Designing a minibinder against a winged helix-turn-helix regulator

The target is a winged helix-turn-helix transcriptional regulator from Actinomycetota.

Target sequence: MPDVFSALANPVRRQILAALRDGPRAVNDLASMFELGRPAVSEHLQVLRKAQLVREEPRGQQRFYHLEAVPLAEVDAWLHPFERYWRARMRDLGSVLDDLAADDAPAPTAASARPTTDIGKNTTA

Starting binder: SPPLTDEEARERLEELANDPEFEAPMYELLEKDPKRAVNLFRFLVSQIMESSKFYKPLDRMFDEFLATGDLSPEAFRAFVRELRDYVRSN

Structure prediction before any mutation:
Amino acid sequence: MPDVFSALANPVRRQILAALRDGPRAVNDLASMFELGRPAVSEHLQVLRKAQLVREEPRGQQRFYHLEAVPLAEVDAWLHPFERYWRARMRDLGSVLDDLAADDAPAPTAASARPTTDIGKNTTA
Amino acid sequence: SPPLTDEEARERLEELANDPEFEAPMYELLEKDPKRAVNLFRFLVSQIMESSKFYKPLDRMFDEFLATGDLSPEAFRAFVRELRDYVRSN
């Protein structure tokens, strides 16, 4: 299994994760966003998938890739005590992790909180 | 981020290696998952060193350390000291 930190060391792979913040994307969409051909993007995605940072969803003849929130939250927990050593140099990773933390944050006592039974996924932000 | 010079990279490794706020959480992670913790440390050091003359020698030292199979706190502390001594001397 590829080590998660070796998967994150490559700036293109961090940029791919950042591109997935707003929802899943197909390989063709990601290829158009980067100066890489489809085979190179697919290789990056397979490294991320084997490190469990993304998952594949088949949709017809295309595959869509999603962020894996729980493994990325674990990465955030591992990296958080050391953020002053990496955050300035890897703002793309910081943005991905900050977005996931905001989605998992317990709601303040505001009325906008809608309870779910799962503390890892909720409408509180 | 702009690449670090050799002197900046040395200074950042010294800061990391001498910081009690690095040491305590790193040893907690080392107890939980020694290989993951060492690879996290490698990740932090590699980002500091990537444009410096120290990158390849330190990367080799990480490979050698991991290959020993001894990732105890005592071995890790000695390894960190070895990295510091290397950059101080070169």

Every structure and outcome here is a computer prediction, untested by experiment.

The first step makes L4V, R36I and E50K in the starting binder, our initial parent, and ranks far worse. In the parent, R36 on helix 3 forms a salt bridge with target D3 and lies against target F5 and W78, while loop residue L4 and, marginally, E50 meet target R89. Isoleucine lacks arginine's reach and charge, which may matter, but the variant cannot be placed reliably on the target.

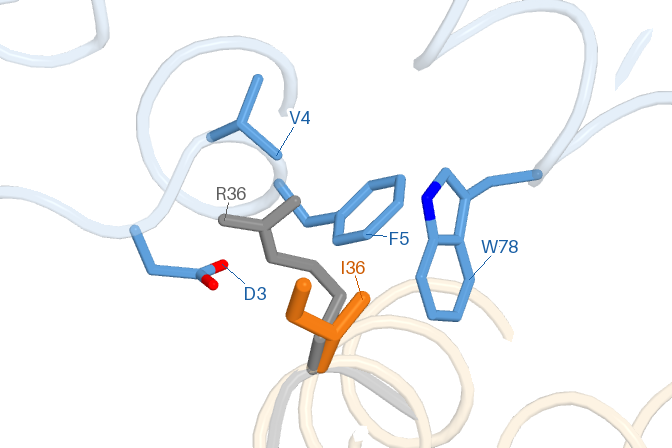
R36I overlaid on the parent's pose, with the old side chain gray, the new one orange, and target D3, V4, F5 and W78 blue. Here and below, any dashes link polar atoms that lie close in one sampled model; the discussion ignores those that don't recur across predictions.

L40K, L44N and E50Q, all on helix 3, also rank far worse. The parent's L40 sits among target F5, W78, L79 and F82, and its L44 meets target F82 and W86. No dependable pose emerges, probably because polar side chains are costly to bury against this hydrophobic patch.

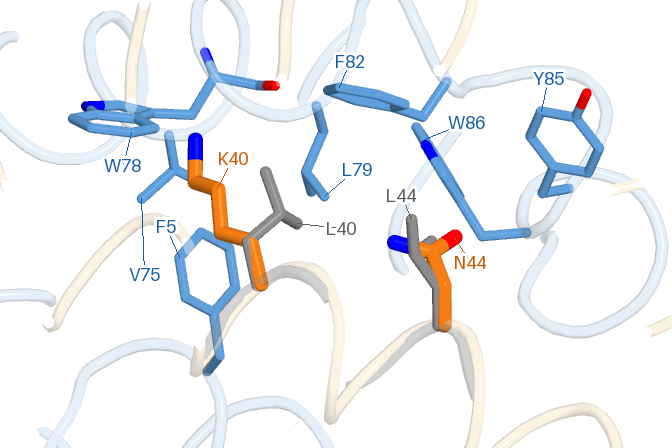
L40K and L44N overlaid on the parent's pose, near target F5, W78, L79, F82 and W86.

D19W, alone, ranks better and becomes the parent. This loop position gives up a salt bridge to target R84 and a hydrogen bond to target Y85, and instead rests its indole against that tyrosine. Binder N39 also gains contact with target F5 and S6. Aromatic packing appears to be worth more here than polar bonds that must compete with water.

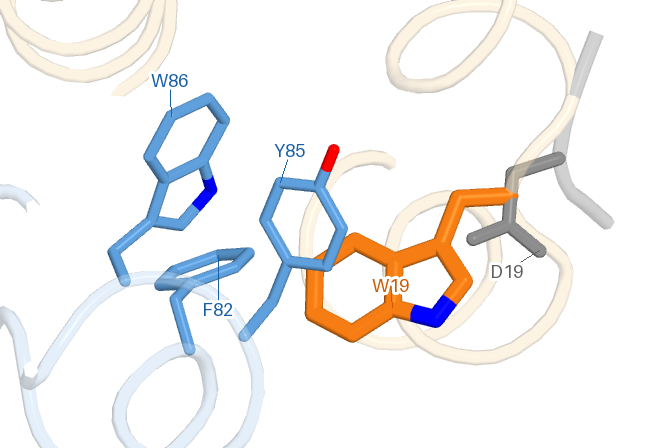
D19W, with the old binder overlaid on the new pose, beside target F82, Y85 and W86.

Together, P25H, R36K and L44M are expected to help, and all are carried forward. H25 on helix 2 reaches target P81 as well as F82. K36 stays against target F5 and W78, but its salt bridge goes to target E74 instead of D3. M44 keeps target F82 and trades target W86 for L79. The gain cannot be assigned to any one edit.

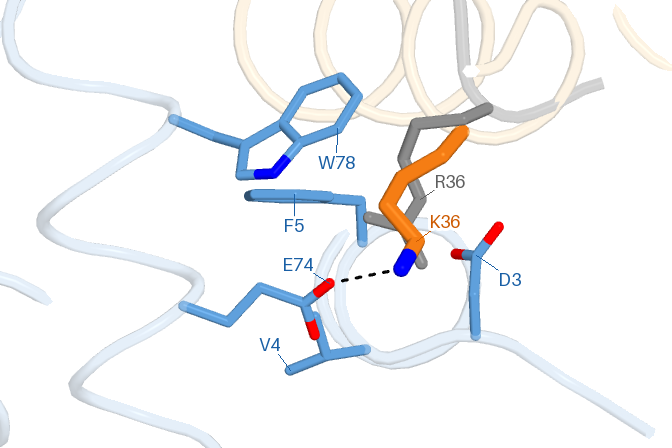
R36K among target D3, F5, E74 and W78.

The next step, the reversion W19D, ranks worse. Aspartate recovers its bonds to target R84 and Y85, but the tryptophan's contact, now with target F82, disappears. The same preference has thus shown up in both directions, and W19 stays.

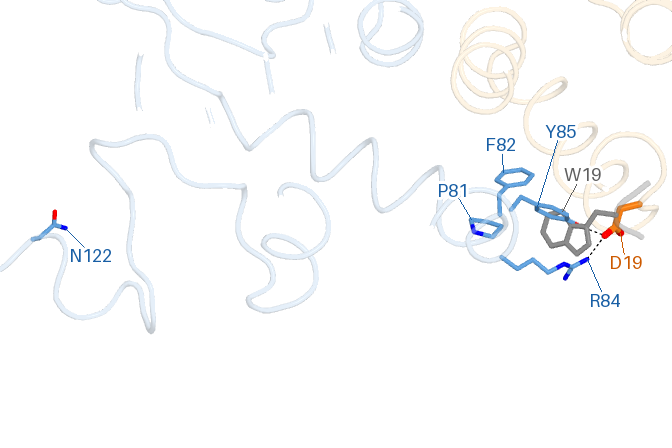
W19D beside target F82, R84 and Y85.

Combining L16A, M26K, N39Q and Y55V is expected to hurt badly. In the parent, L16 on helix 1 touches target Y85, M26 on helix 2 touches target F82, N39 hydrogen-bonds to target D3, and Y55 on helix 4 bonds to the backbone of target A9. The edits remove bulk, lengthen an amide and put a charge beside a phenyl ring. Any could be responsible, and there is no trustworthy pose to consult.

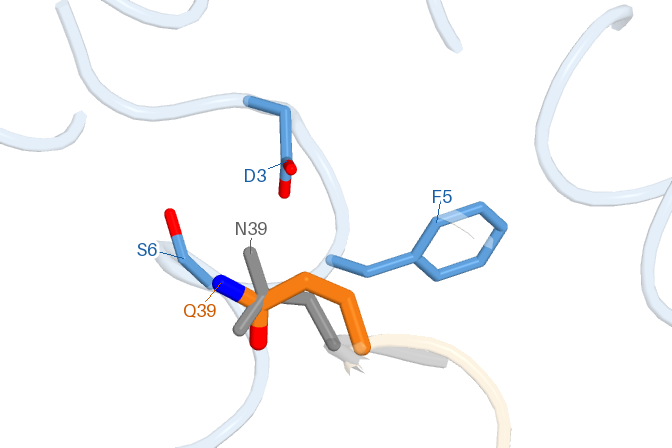
N39Q overlaid on the parent's pose, near target D3, F5 and S6.

With E15K, F22L, H25L and L29F, the design ranks far worse. Binder E15 only grazes target Y85, but F22, H25 and L29 form the face of helix 2 around target F82. The replacements on that face are all hydrophobic, yet the model finds no convincing placement, so shape may matter as much as greasiness.

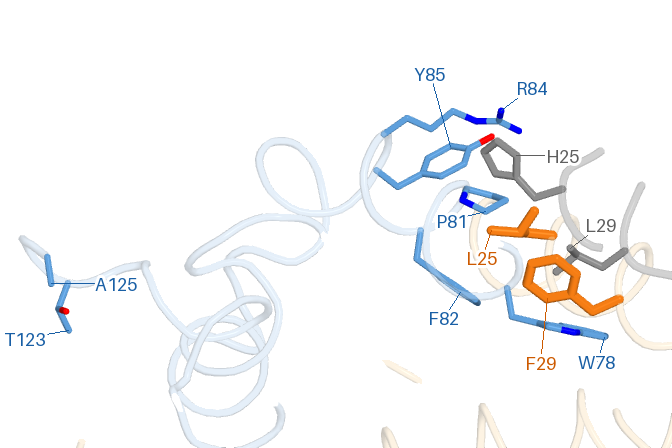
H25L and L29F with target W78, P81, F82 and Y85.

Q47M by itself ranks about the same and is not kept. On helix 3, the glutamine hydrogen-bonds to target R14 and touches target M90, whereas methionine lies against target L93. The polar and nonpolar arrangements seem a roughly even trade.

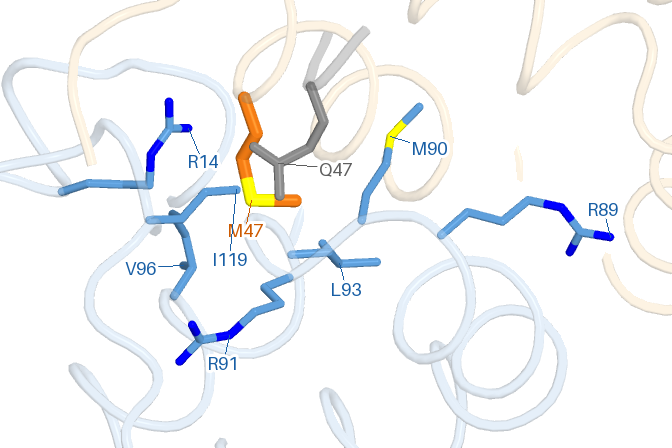
Q47M near target R14, M90 and L93.

The step with L4F, H25I and K36L ranks far worse. I25 retains the contacts with target P81 and F82, and F4 merely brushes target R89. L36 still covers target F5 and W78 and adds target M1, but cannot pair with target E74. That missing salt bridge is a plausible cause, though binder F43 and M44 also lose some packing.

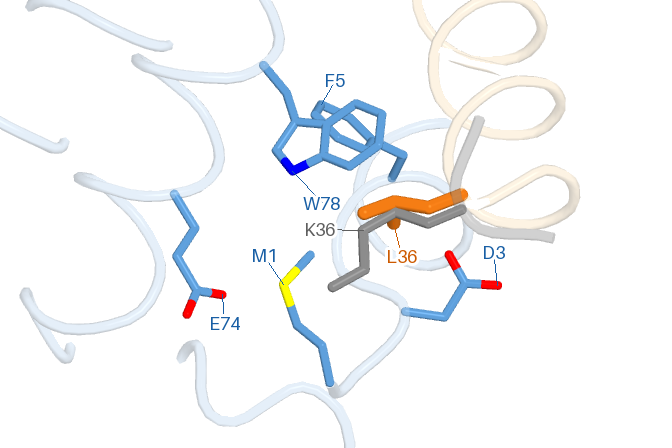
K36L among target M1, F5, E74 and W78.

L4W, F43L and S46L are expected to hurt. W4 gains target R89, but on helix 3 the smaller L43 no longer reaches target R14, L79 or L93. L46 loses the serine's hydrogen bonds to target R14 and the backbone of target A9, with no lasting contact in exchange. These losses presumably outweigh the gains.

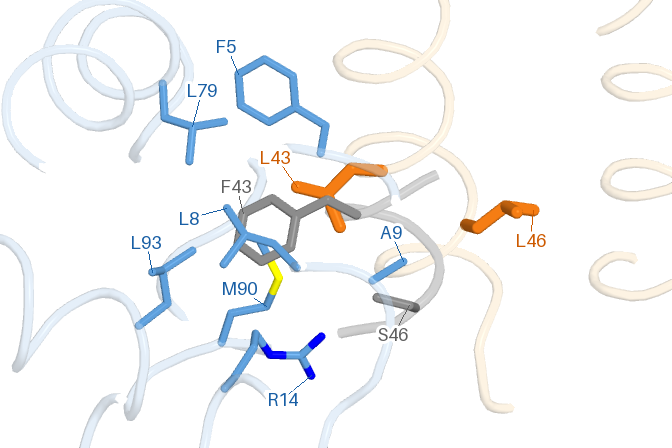
F43L and S46L facing target F5, L8, A9, R14, L79, M90 and L93.

A variant carrying L16A, E21H, M26L and Q47A ranks far worse. A16 loses target Y85, L26 leaves target F82, and A47 cannot hydrogen-bond through its side chain to target R14; position 21 remains peripheral. The binder shifts, and its W19 also comes away from target F82, suggesting that these side chains jointly help seat it.

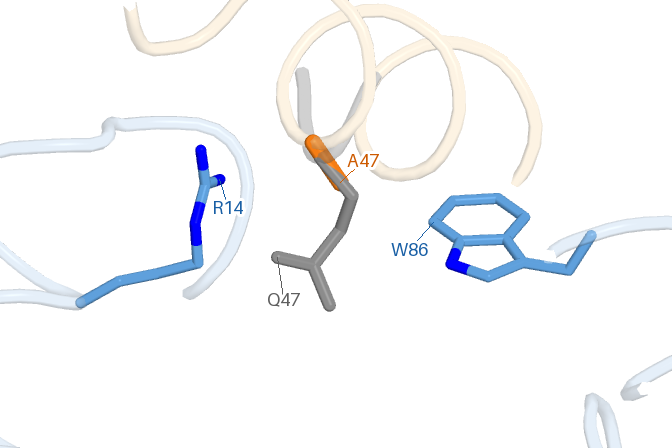
Q47A, with the old binder overlaid on the new pose, near target R14 and W86.

W19S, K36L and L40I together are expected to hurt a great deal. The binder moves, with S19 touching target Y85 instead of F82 and L36 lacking the bridge to target E74. I40 holds target F5 and W78 but loses L79 and F82, perhaps because a side chain branched near the backbone fits this patch less well.

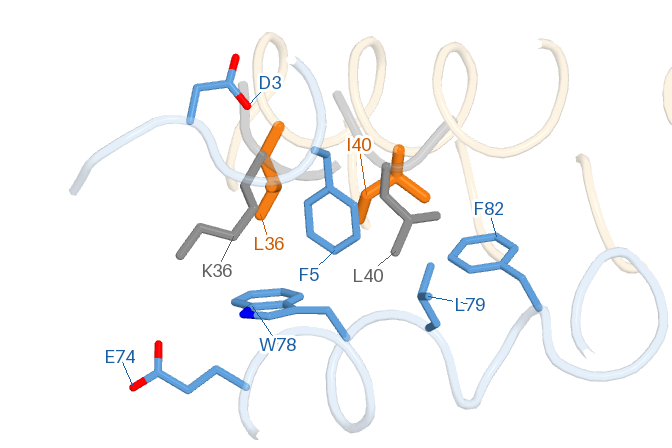
L40I and K36L against target F5, E74, W78, L79 and F82.

R12M, E21N, F43L and Q47E leave the ranking essentially unchanged, and the parent stays. M12 on helix 1 keeps contact with target R89 without opposing its positive charge, E47 forms a salt bridge with target R14, and N21 has no persistent partner. L43 loses target F5, L79 and M90, among others. Better electrostatics may be offsetting poorer packing.

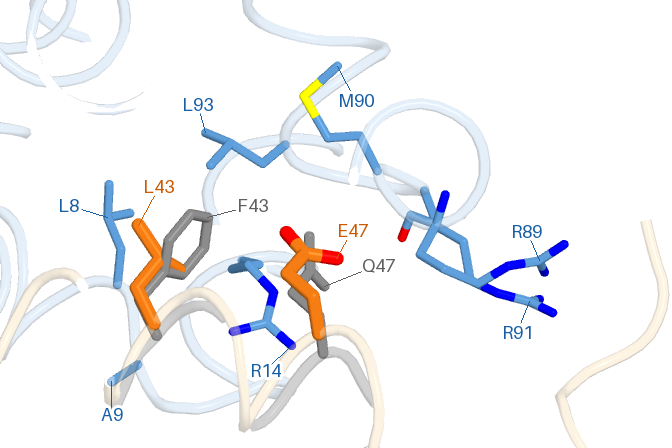
F43L and Q47E near target L8, A9, R14 and L93.

The set L40F, F43Y, Q47M and S51D ranks better and becomes the parent. In an altered pose, F40 presents a larger, aromatic surface to target F5, W78, L79 and F82. Y43 meets target F5, L8 and V75, M47 touches target K121, and loop residue D51 makes no sustained contact. Binder W19 also gains target W86. The new rings are a tempting explanation, since Q47M alone was neutral, but neither is tested separately.

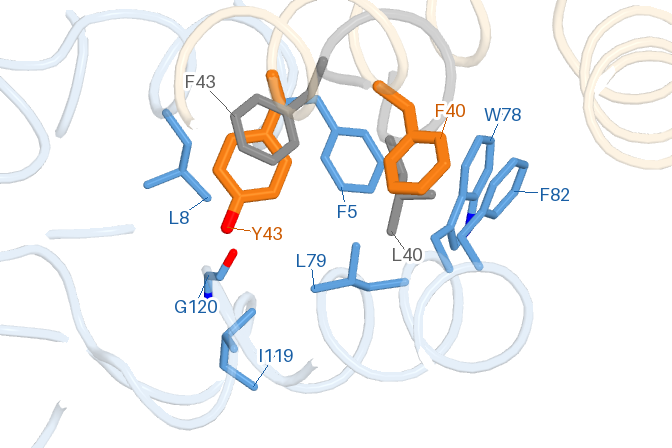
F43Y and L40F among target F5, L8, W78, L79 and F82.

K32R ranks level with the parent and is not adopted. On helix 2, the lysine has no regular target partner and the arginine only skims target W78. The pose adjusts, with target W86 contacting binder M47 instead of W19, apparently to no net benefit.

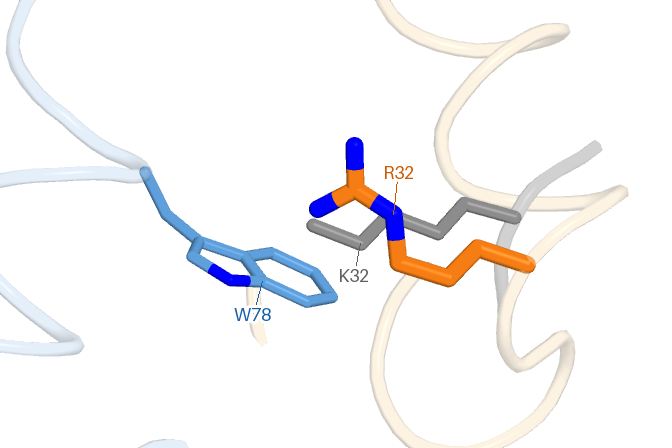
K32R beside target W78.

Making H25Y, K36R and M47Q gives a design that ranks far worse. R36 preserves the lysine's contacts, including the bridge to target E74. Y25 hydrogen-bonds to the backbone of target W78 but loses target Y85, and Q47 leaves target K121 for a glancing contact with target R14. As the binder repositions, its M26 and L29 both lose target F82, which may be the larger cost.

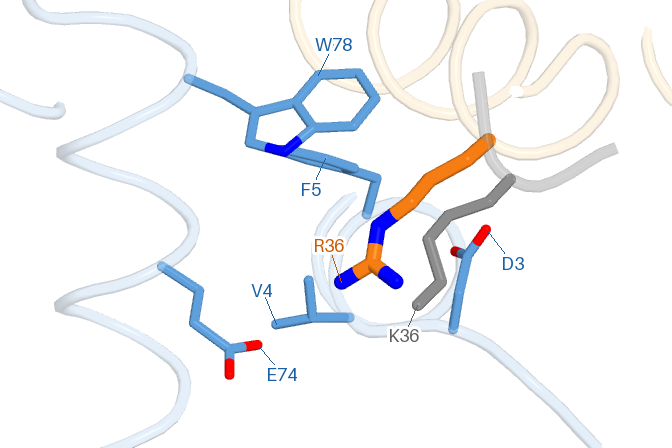
K36R with target D3, F5, E74 and W78.

The best design overall carries D19W, P25H, R36K, L40F, F43Y, L44M, Q47M and S51D. It ranks far better than the start, and its interface is predicted with confidence.

Final binder: SPPLTDEEARERLEELANWPEFEAHMYELLEKDPKKAVNFFRYMVSMIMEDSKFYKPLDRMFDEFLATGDLSPEAFRAFVRELRDYVRSN

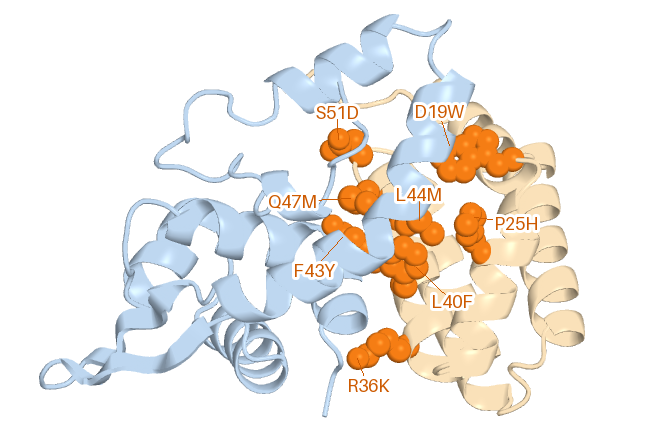
The final complex, with the target pale blue, the binder pale orange and side chains that differ from the start as orange spheres.

The predictions favor a binder that closely covers the target's hydrophobic surface at F5, W78, L79, F82, Y85 and W86. Tryptophan at binder position 19 has the cleanest support, outranking aspartate in both directions. Binder F22, H25, M26, L29 and M44 surround target F82, while aromatic rings at binder positions 40 and 43 extend the cover to target F5, though their evidence comes from combined edits.

Around that core, the favored designs keep polar partners: a long positive side chain at binder position 36 for target E74 or D3, N39 for target D3, and the hydroxyls of S46 and Y55 for the backbone of target A9. Binder position 47 accepts glutamine or methionine, and position 32 lysine or arginine. The predictions argue against combinations that put polar or charged residues at binder positions 26, 40 or 44, remove the charge at 36, shrink 16 or 19, or draw helix 2 away from target F82.